# Antibody Fv mutations at the interface with an FR47-like protein

Target, an FR47-like protein from Eubacteriales: MITKNILPGEVYQLAECLKALAEYHNQVSAHHSGFYPGRPIEDTLELFREVLNSKTSMISAIEESDGIVGFCKIDIHGEKGKLDYLIVKEEYRGRGYGALLMDWAMKAFREYGAKHVEVKIIDGNAAAQRLYEKYGFVMNAHILWRILSNDQS

Starting Fv (heavy chain H: and light chain L:, each numbered sequentially): VH: EVQLVESGGGLVQPKGSLKLSCAASGFTFSESDMNWVRQAPGKGLEWVARIYYKKTNYATYYADSVKDRFTISRDDSQSMLYLQMNNLKTEDTAMYYCVRRTLRELPDGTLELDMYWGQGTLVTVSA VL: DIQMTQSTSSLSASLGDRVTISCRASQDIYNFLNWYQQKPDGTVKVLIYYAKRLESGVPSRFSGSGSGTDYSLTISNLEQEDIATYFCQQNVGEHSTFGGGTKLEIK

Predicted complex (target, then binder):
């Protein structure tokens, strides 16, 4: 197991984790199973490349013999931080990798001056909620969401 | 309407200097990343330089062919992009285009490419 | 830098034809590839980004395909306005590079 920071040209290594995240979200979502990914994965990879190039984001990943098995992406803008992505592939859960990535994220937020940090949790993802609560996150607000079928043909 | 208007091109001798400008309007300039792309007469396109925006501390990147000779910069208060070209060589002769590129997140979370090219300004480096 | 090769520099076709323009990268670029059209008057616009995504406002007769190191732009039902030079461009990391261009002419 090796940890490393992801460079803009390396974002393609995260594709399998993004696929796993979308599959997991479909499994745990209370109301929107089948919706994920809400954005094509290739669009997410292009966004990651852009924000790493512009240096507004950082990504740390955990690598095993078969490639990247988990990663965390954070955004830092002045005193505001956002934990944007955290994923560990199912077969690698229970090894402390989620905590390793969270430790990295919280250290990075402190080092780069973030004082207010937020994370978004989809409804039904109790495991993520428990992890973030261990790191001192508390519920601030709820986002209510509705999909409208507004196509005209 | 998005407009990118390049200016400052002209005839210059080798080892000379020239500063190009690009006046931008019709979009939020201070949040856009900007590029210079050039095309030598009868040749293909060549990326020259890129500058990001204030939140990135204006991160910059340069093609190897111009690194240490060219400097990209911007003035967000005037919505201007610049390219300072020093120690010019005959191979720098080209039409220089100002290019805006941004992936824009739509309200539903999907991404749309937002890109626009200016009409270019001609630089001729000749003895 | 990653080299981009368009092996065909010039191509002639008839109105209504289906035309394919090829682009090869010196290494895998993971679909971080754009296609551009440059009209004879010098005007440049993006047609395709991320190898296969059609830019808004671009006619559906344009399409992109490929993966890895090999990519293609296809124009179906060729029209007079499609007379142009077509460039591919990789944008994987910090530096970007273009292919040499393919000039399309109508005979």
């Amino acid at each position: 197991m090796i940890t490393k920071n992801i460079l803009p040209g390396e974002v393609y290594q995260l594709a399998e984790c993004l696929k796993a995240l979308a599959e997991y979200h479909n499994q745990v979502s209370a109301h929107h199973s089948g919706f994920y990914p809400g954005r094509p994965i290739e669009d997410t990879l292009e966004l990651f490349r852009e924000v790493l190039n512009s240096k507004t984001s950082m990504i740390s990943a955990i690598e095993e013999s078969d490639g990247i098995v988990g990663f965390c992406k954070i955004d830092i803008h002045g005193e505001k931080g956002k934990l944007d992505y955290l994923i560990v592939k199912e077969e690698y859960r229970g090894r402390g990798y989620g905590a390793l990535l969270m430790d990295w994220a919280m250290k990075a937020f402190r080092e780069y001056g973030a004082k207010h940090v937020e994370v978004k949790i989809i409804d039904g993802n109790a495991a993520a909620q428990r992890l973030y609560e261990k790191y001192g996150f508390v519920m601030n607000a709820h986002i209510l969401w509705r999909i409208l079928s507004n196509d005209q043909s | 309407e998005v407009q990118l208007v390049e200016s400052g091109g002209g005839l210059v001798q080798p080892k000379g200097s020239l500063k190009l400008s690009c006046a931008a309007s019709g979009f939020t300039f201070s949040e856009s990343d900007m590029n210079w792309v050039r095309q030598a007469p009868g040749k293909g396109l060549e990326w020259v330089a890129r500058i990001y925006y204030k939140k990135t501390n204006y991160a910059t990147y340069y093609a190897d062919s111009v690194k240490d000779r060219f400097t990209i910069s911007r003035d967000d208060s005037q919505s201007m992009l610049y390219l300072q070209m020093n120690n010019l060589k005959t191979e720098d002769t080209a039409m220089y285009y100002c290019v805006r590129r941004t992936l824009r997140e739509l309200p539903d979370g999907t991404l749309e490419l937002d890109m626009y090219w200016g009409q270019g300004t001609l630089v001729t480096v000749s003895a | 830098d990653i080299q981009m090769t368009q092996s065909t520099s010039s191509l002639s076709a008839s109105l209504g034809d289906r035309v394919t323009i090829s682009c090869r990268a010196s290494q895998d670029i993971y679909n971080f590839l754009n296609w551009y059209q440059q009209k004879p008057d010098g005007t440049v616009k993006v047609l395709i980004y991320y190898a296969k995504r059609l830019e808004s406002g671009v006619p559906s007769r344009f399409s992109g395909s490929g993966s890895g190191t090999d990519y293609s732009l296809t124009i179906s039902n060729l029209e007079q306005e499609d007379i142009a030079t077509y460039f591919c461009q990789q944008n994987v990391g910090e530096h970007s590079t273009f292919g040499g261009g393919t000039k399309l002419e109508i005979k």

All structures and changes in binding described here were predicted by computation, not measured.

## CDR-L3 and CDR-L1

L:Asn91Asp + L:Gly93Thr was predicted to bind far better than the starting Fv and became the parent sequence. The starting Fv could not be placed reliably on the target. In the mutant, L:Asp91 made a backbone hydrogen bond to target Arg49, and L:Thr93 lay against target Tyr12. Either contact may have helped settle the loop.

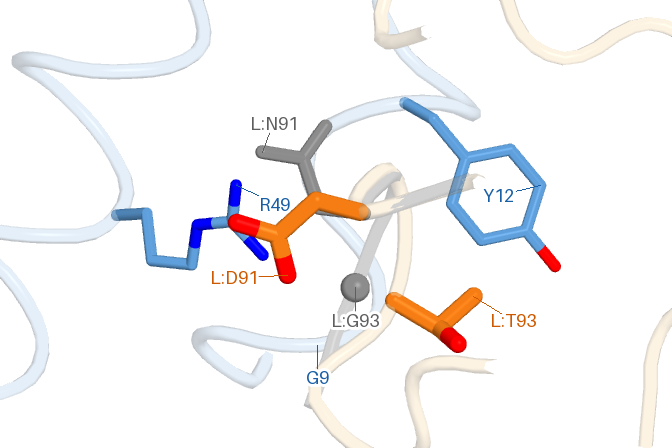
L:Asn91Asp + L:Gly93Thr, with the old binder overlaid on the new pose, old side chains gray, new ones orange, and target Gly9, Tyr12 and Arg49 blue. Only one of the repeated predictions is pictured each time, with dashes for its possible hydrogen bonds; the discussion ignores those that don't recur across predictions.

L:Tyr30Ser + L:Thr93Glu greatly underperformed the parent sequence in silico. The small serine retained contact with target Tyr12 but no longer reached Ala15. L:Glu93 left Tyr12 for target Pro8 and Gly9, and the pose shifted. Poorer coverage around Tyr12 was a plausible cause.

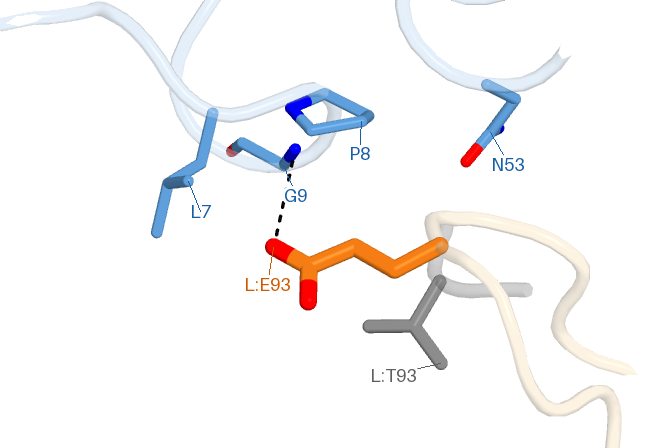
L:Thr93Glu near target Pro8, Gly9 and Asn53, with the old binder overlaid on the new pose.

## Loops facing the target's acidic helix

H:Tyr52Gln + H:Leu103Ile was computed to be unfavorable. Isoleucine met target Glu46 as leucine had, while glutamine kept only one of tyrosine's marginal contacts, with target Asn53. H:Asn57 also lost a hydrogen bond to the backbone of target Ser54, suggesting that CDR-H2 had been disturbed.

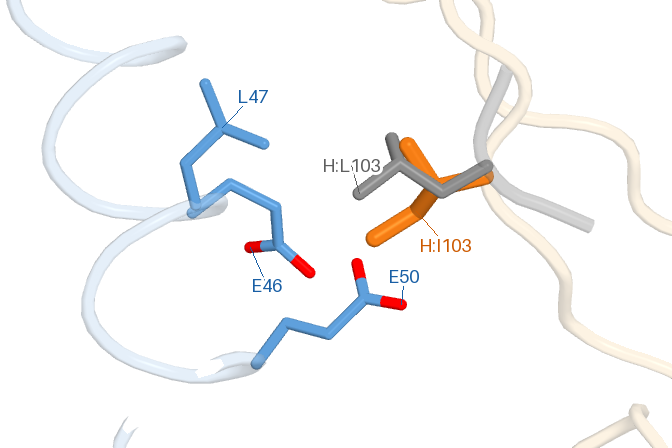
H:Leu103Ile beside target Glu46, Leu47 and Glu50.

H:Leu103Ile + L:Tyr50Arg was favored by the calculation and became the parent sequence. L:Arg50 preserved tyrosine's packing against target Glu42 and added a salt bridge to Glu46. H:Ile103 now spanned target Glu46 and Glu50, and the H:Gly109 backbone gained a hydrogen bond to target Arg39. Both charge pairing and broader packing may have contributed.

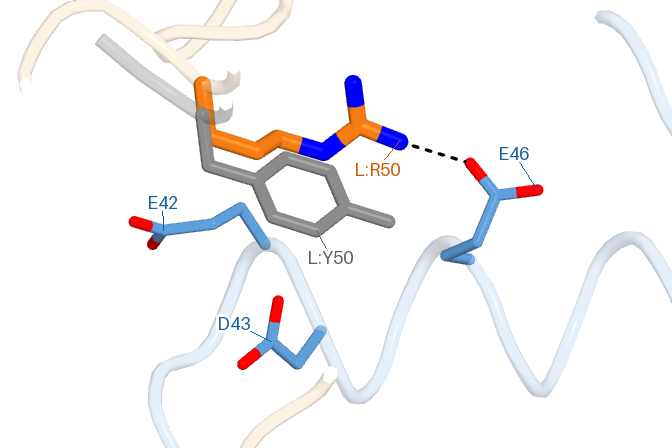
L:Tyr50Arg facing target Glu42, Asp43 and Glu46.

H:Leu111Asn + L:Glu94His was predicted to bind worse. Asparagine added a hydrogen bond to the backbone of target Asp43 but gave up leucine's packing against Glu46. Histidine lay by target Gly9, without glutamate's salt bridge to Arg49 or hydrogen bond to Asn53. The added bond apparently did not offset these losses.

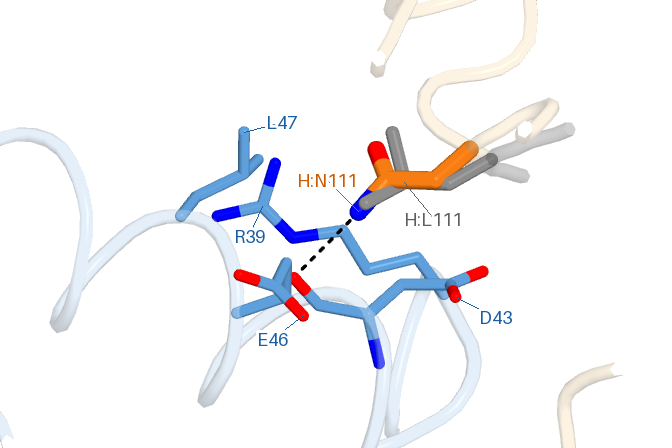
H:Leu111Asn among target Arg39, Asp43, Glu46 and Leu47.

H:Gly109Leu + H:Leu111Ile was computed to be roughly neutral and was not retained. The backbone hydrogen bonds to target Arg39 and Asp43 persisted, as bonds of this kind can when side chains change. Isoleucine still touched target Leu47 but not Glu46, so the latter contact seemed dispensable.

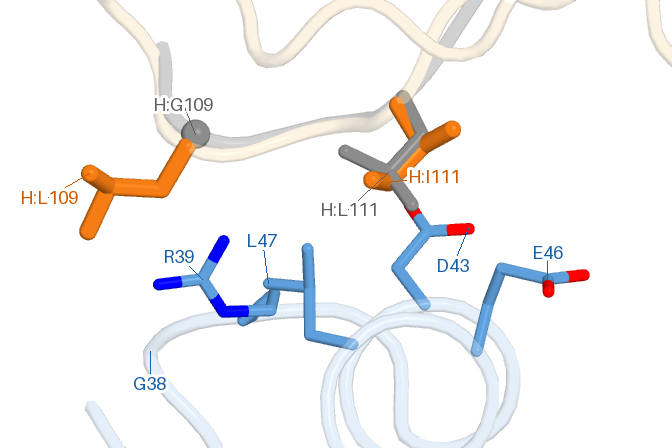
H:Gly109Leu + H:Leu111Ile along target Gly38, Arg39, Asp43 and Leu47.

L:Phe32Leu + L:Arg53Tyr was strongly disfavored by the calculation. Leucine maintained phenylalanine's contacts with target Glu42 and Leu45. Tyrosine, however, only grazed target Glu42 and Asp43, where arginine had formed salt bridges, and CDR-H3 lost its backbone bonds to Arg39 and Asp43. Removing a positive charge from this acidic patch was a likely cause, although the mutations were not tested separately.

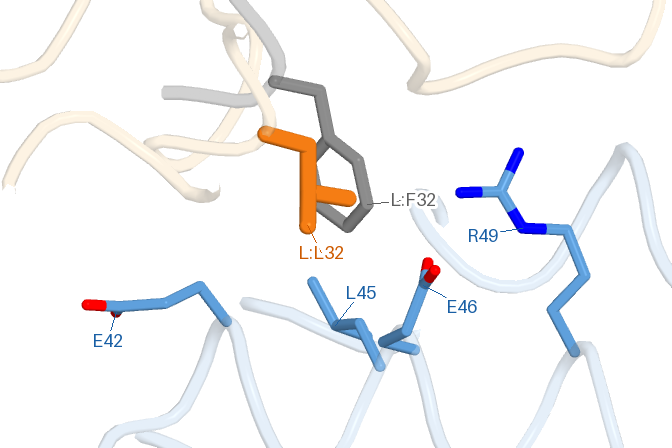
L:Phe32Leu beside target Glu42, Leu45, Glu46 and Arg49.

## Around target Arg49 and Asn53

H:Ala59Tyr + L:Phe32Tyr underperformed by a wide margin in silico. H:Tyr59 reached target Lys55, whereas alanine had brushed Asn53. L:Tyr32 lay against target Arg49 instead of Glu42 and Leu45. The pose shifted, perhaps to accommodate the larger side chains.

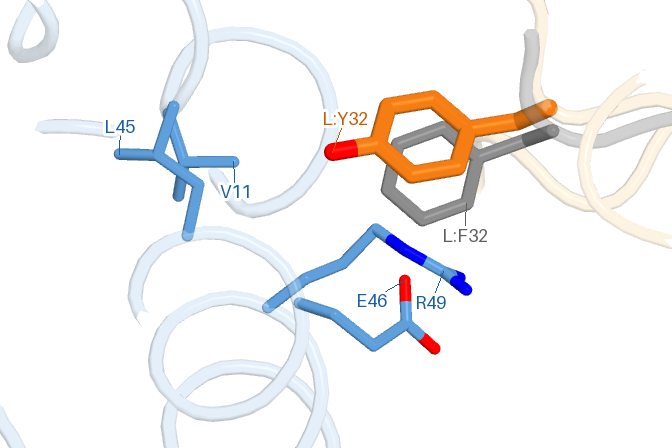
L:Phe32Tyr near target Val11, Leu45 and Arg49, with the old binder overlaid on the new pose.

L:Phe32Tyr + L:Thr93Arg was predicted to bind much worse. Tyrosine again left target Glu42 and Leu45 for Arg49, suggesting that its hydroxyl fitted the phenylalanine site poorly. L:Arg93 lacked threonine's contact with target Tyr12, and L:Glu94 disengaged from target Arg49 and Asn53.

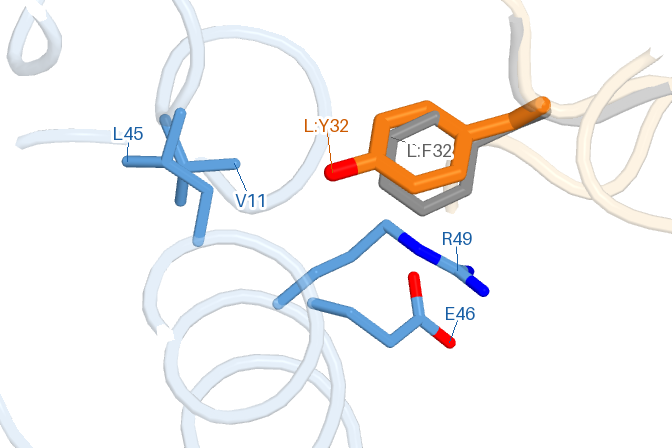
L:Phe32Tyr with target Leu45, Glu46 and Arg49, the old binder superimposed on the new pose.

H:Ile103Leu + L:Gln27Leu left predicted binding about unchanged and was not carried forward. H:Leu103 kept target Glu46 but lost Glu50, and L:Leu27 lacked glutamine's faint contact with target Tyr12. Either aliphatic residue thus seemed acceptable at H:103.

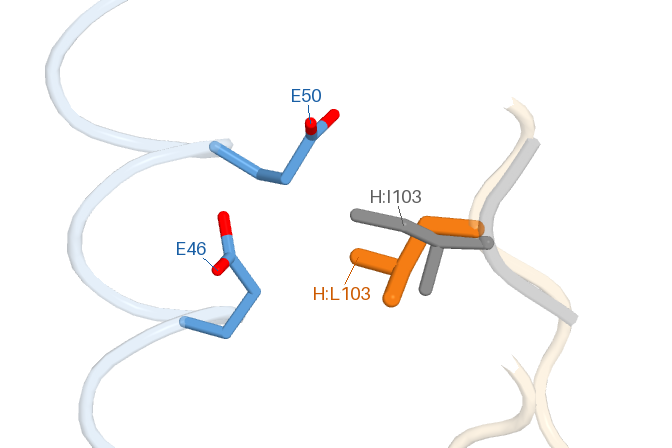
H:Ile103Leu beside target Glu46 and Glu50.

H:Ala59His + H:Asp108Tyr was computed to be highly unfavorable. Both positions remained peripheral, H:59 near target Asn53 and now Lys55, and H:108 near target Gly38. These contacts did not explain the result. Indirect effects were possible, since H:Thr110 left target Pro40 and L:Glu94 lost its salt bridge to target Arg49.

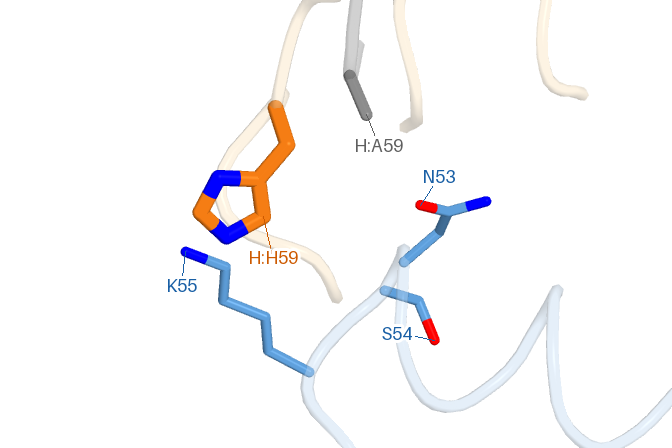
H:Ala59His near target Asn53, Ser54 and Lys55.

H:Thr56Asn + H:Met115Leu outperformed the parent sequence in silico and replaced it. Threonine had rested against target Asn53 and Ser54; asparagine kept the Asn53 contact and hydrogen-bonded to Glu50, a suitable acceptor for its amide. The gain came even though H:Tyr53 lost its own bond to Glu50 and L:Glu94 lost its salt bridge to target Arg49. Neither residue at H:115 touched the target consistently, but an indirect contribution could not be excluded.

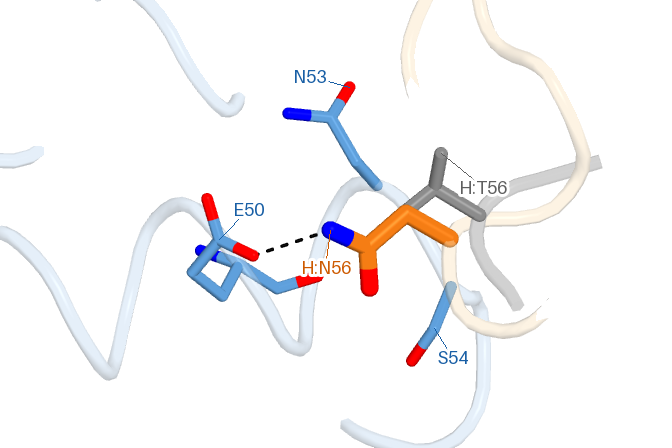
H:Thr56Asn facing target Glu50, Asn53 and Ser54.

## Around target Asp43 and Glu46

H:Asp33Ser + L:Arg50Tyr performed about as well in silico as the parent sequence, which was kept. Serine removed a negative charge near target Glu50. Tyrosine exchanged arginine's salt bridge to target Glu46 for a hydrogen bond, contacted Glu42, and removed a positive charge near Arg49. Reduced repulsion may have balanced the lost attraction.

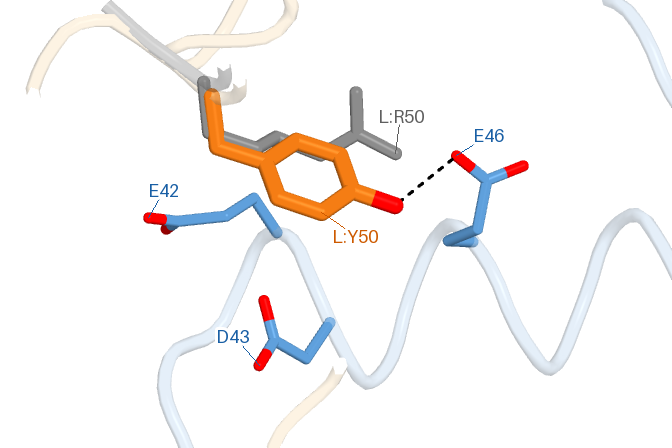
L:Arg50Tyr facing target Glu42, Asp43 and Glu46.

H:Gly109Leu + L:Arg50Tyr was neither clearly favored nor disfavored by the calculation and was not adopted. H:Leu109 preserved the backbone bond to target Arg39. Tyrosine again hydrogen-bonded to target Glu46 and lay against both it and Glu42, suggesting that a salt bridge from L:50 was not essential in this background.

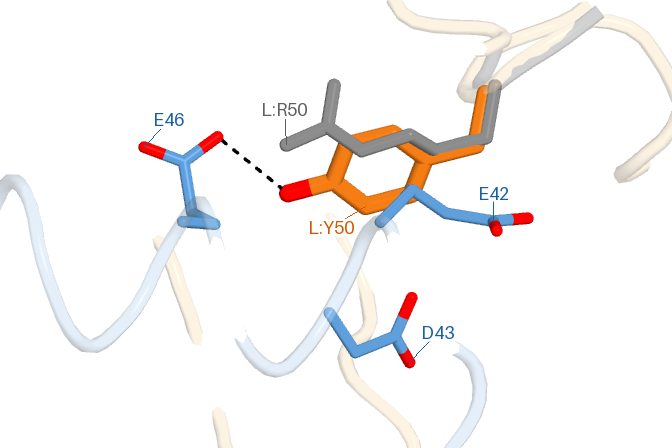
L:Arg50Tyr with target Glu42, Asp43 and Glu46 alongside.

H:Tyr52Thr + H:Leu111Asp was predicted to bind far worse, and no reliable pose was obtained. In the parent sequence, H:Tyr52 had rested on target Asn53, and H:Leu111 on target Asp43, Glu46 and Leu47. Aspartate would have put a negative charge beside those carboxylates while removing hydrophobic surface. Loss of the aromatic ring at H:52 may also have mattered.

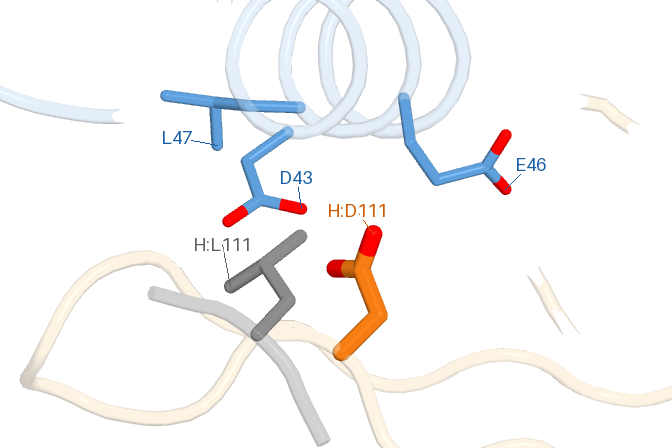
H:Leu111Asp with target Asp43, Glu46 and Leu47.

## The interface as a whole

The best design carried L:Asn91Asp + L:Gly93Thr, H:Leu103Ile + L:Tyr50Arg, and H:Thr56Asn + H:Met115Leu. It was predicted to bind far better than the starting Fv, with a confidently modelled interface.

Final sequence: VH: EVQLVESGGGLVQPKGSLKLSCAASGFTFSESDMNWVRQAPGKGLEWVARIYYKKNNYATYYADSVKDRFTISRDDSQSMLYLQMNNLKTEDTAMYYCVRRTIRELPDGTLELDLYWGQGTLVTVSA VL: DIQMTQSTSSLSASLGDRVTISCRASQDIYNFLNWYQQKPDGTVKVLIYRAKRLESGVPSRFSGSGSGTDYSLTISNLEQEDIATYFCQQDVTEHSTFGGGTKLEIK

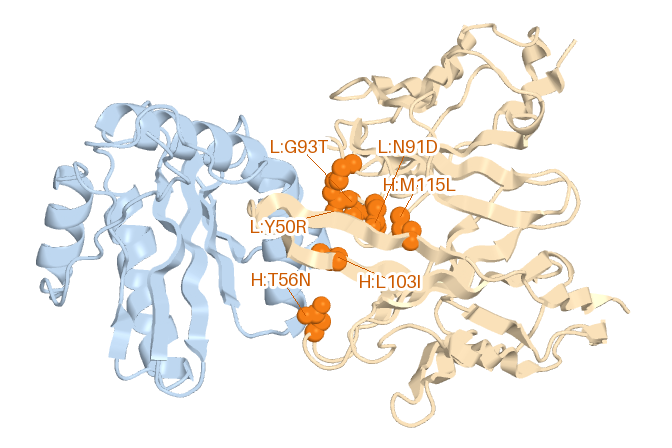
The final complex, with the target pale blue, the binder pale orange, and side chains that differ from the start as orange spheres.

The predictions favored a binder that matched the target's charges locally. L:Arg53 paired with target Glu42 and Asp43, and H:Arg101 with Glu46, which also accepted arginine or tyrosine at L:50. The acidic H:Glu105 and L:Asp91 met target Arg39 and Arg49, respectively. Backbone hydrogen bonds tied CDR-H3 to target Arg39 and Asp43, and CDR-L3 to Arg49, while the polar H:Asn56 bonded to target Glu50, and H:Tyr61 and L:Glu94 to Asn53.

For packing, the favored designs had aliphatic residues at H:103 and H:111, phenylalanine at L:32 against target Leu45, and L:Tyr30 and L:Thr93 around target Tyr12. The calculations argued against polar or acidic residues at H:111, long charged residues at L:93, bulky rings at H:59, smaller residues at H:52, and replacement of L:Phe32 or L:Arg53. Because every mutant combined two mutations, these single-position preferences remained inferences.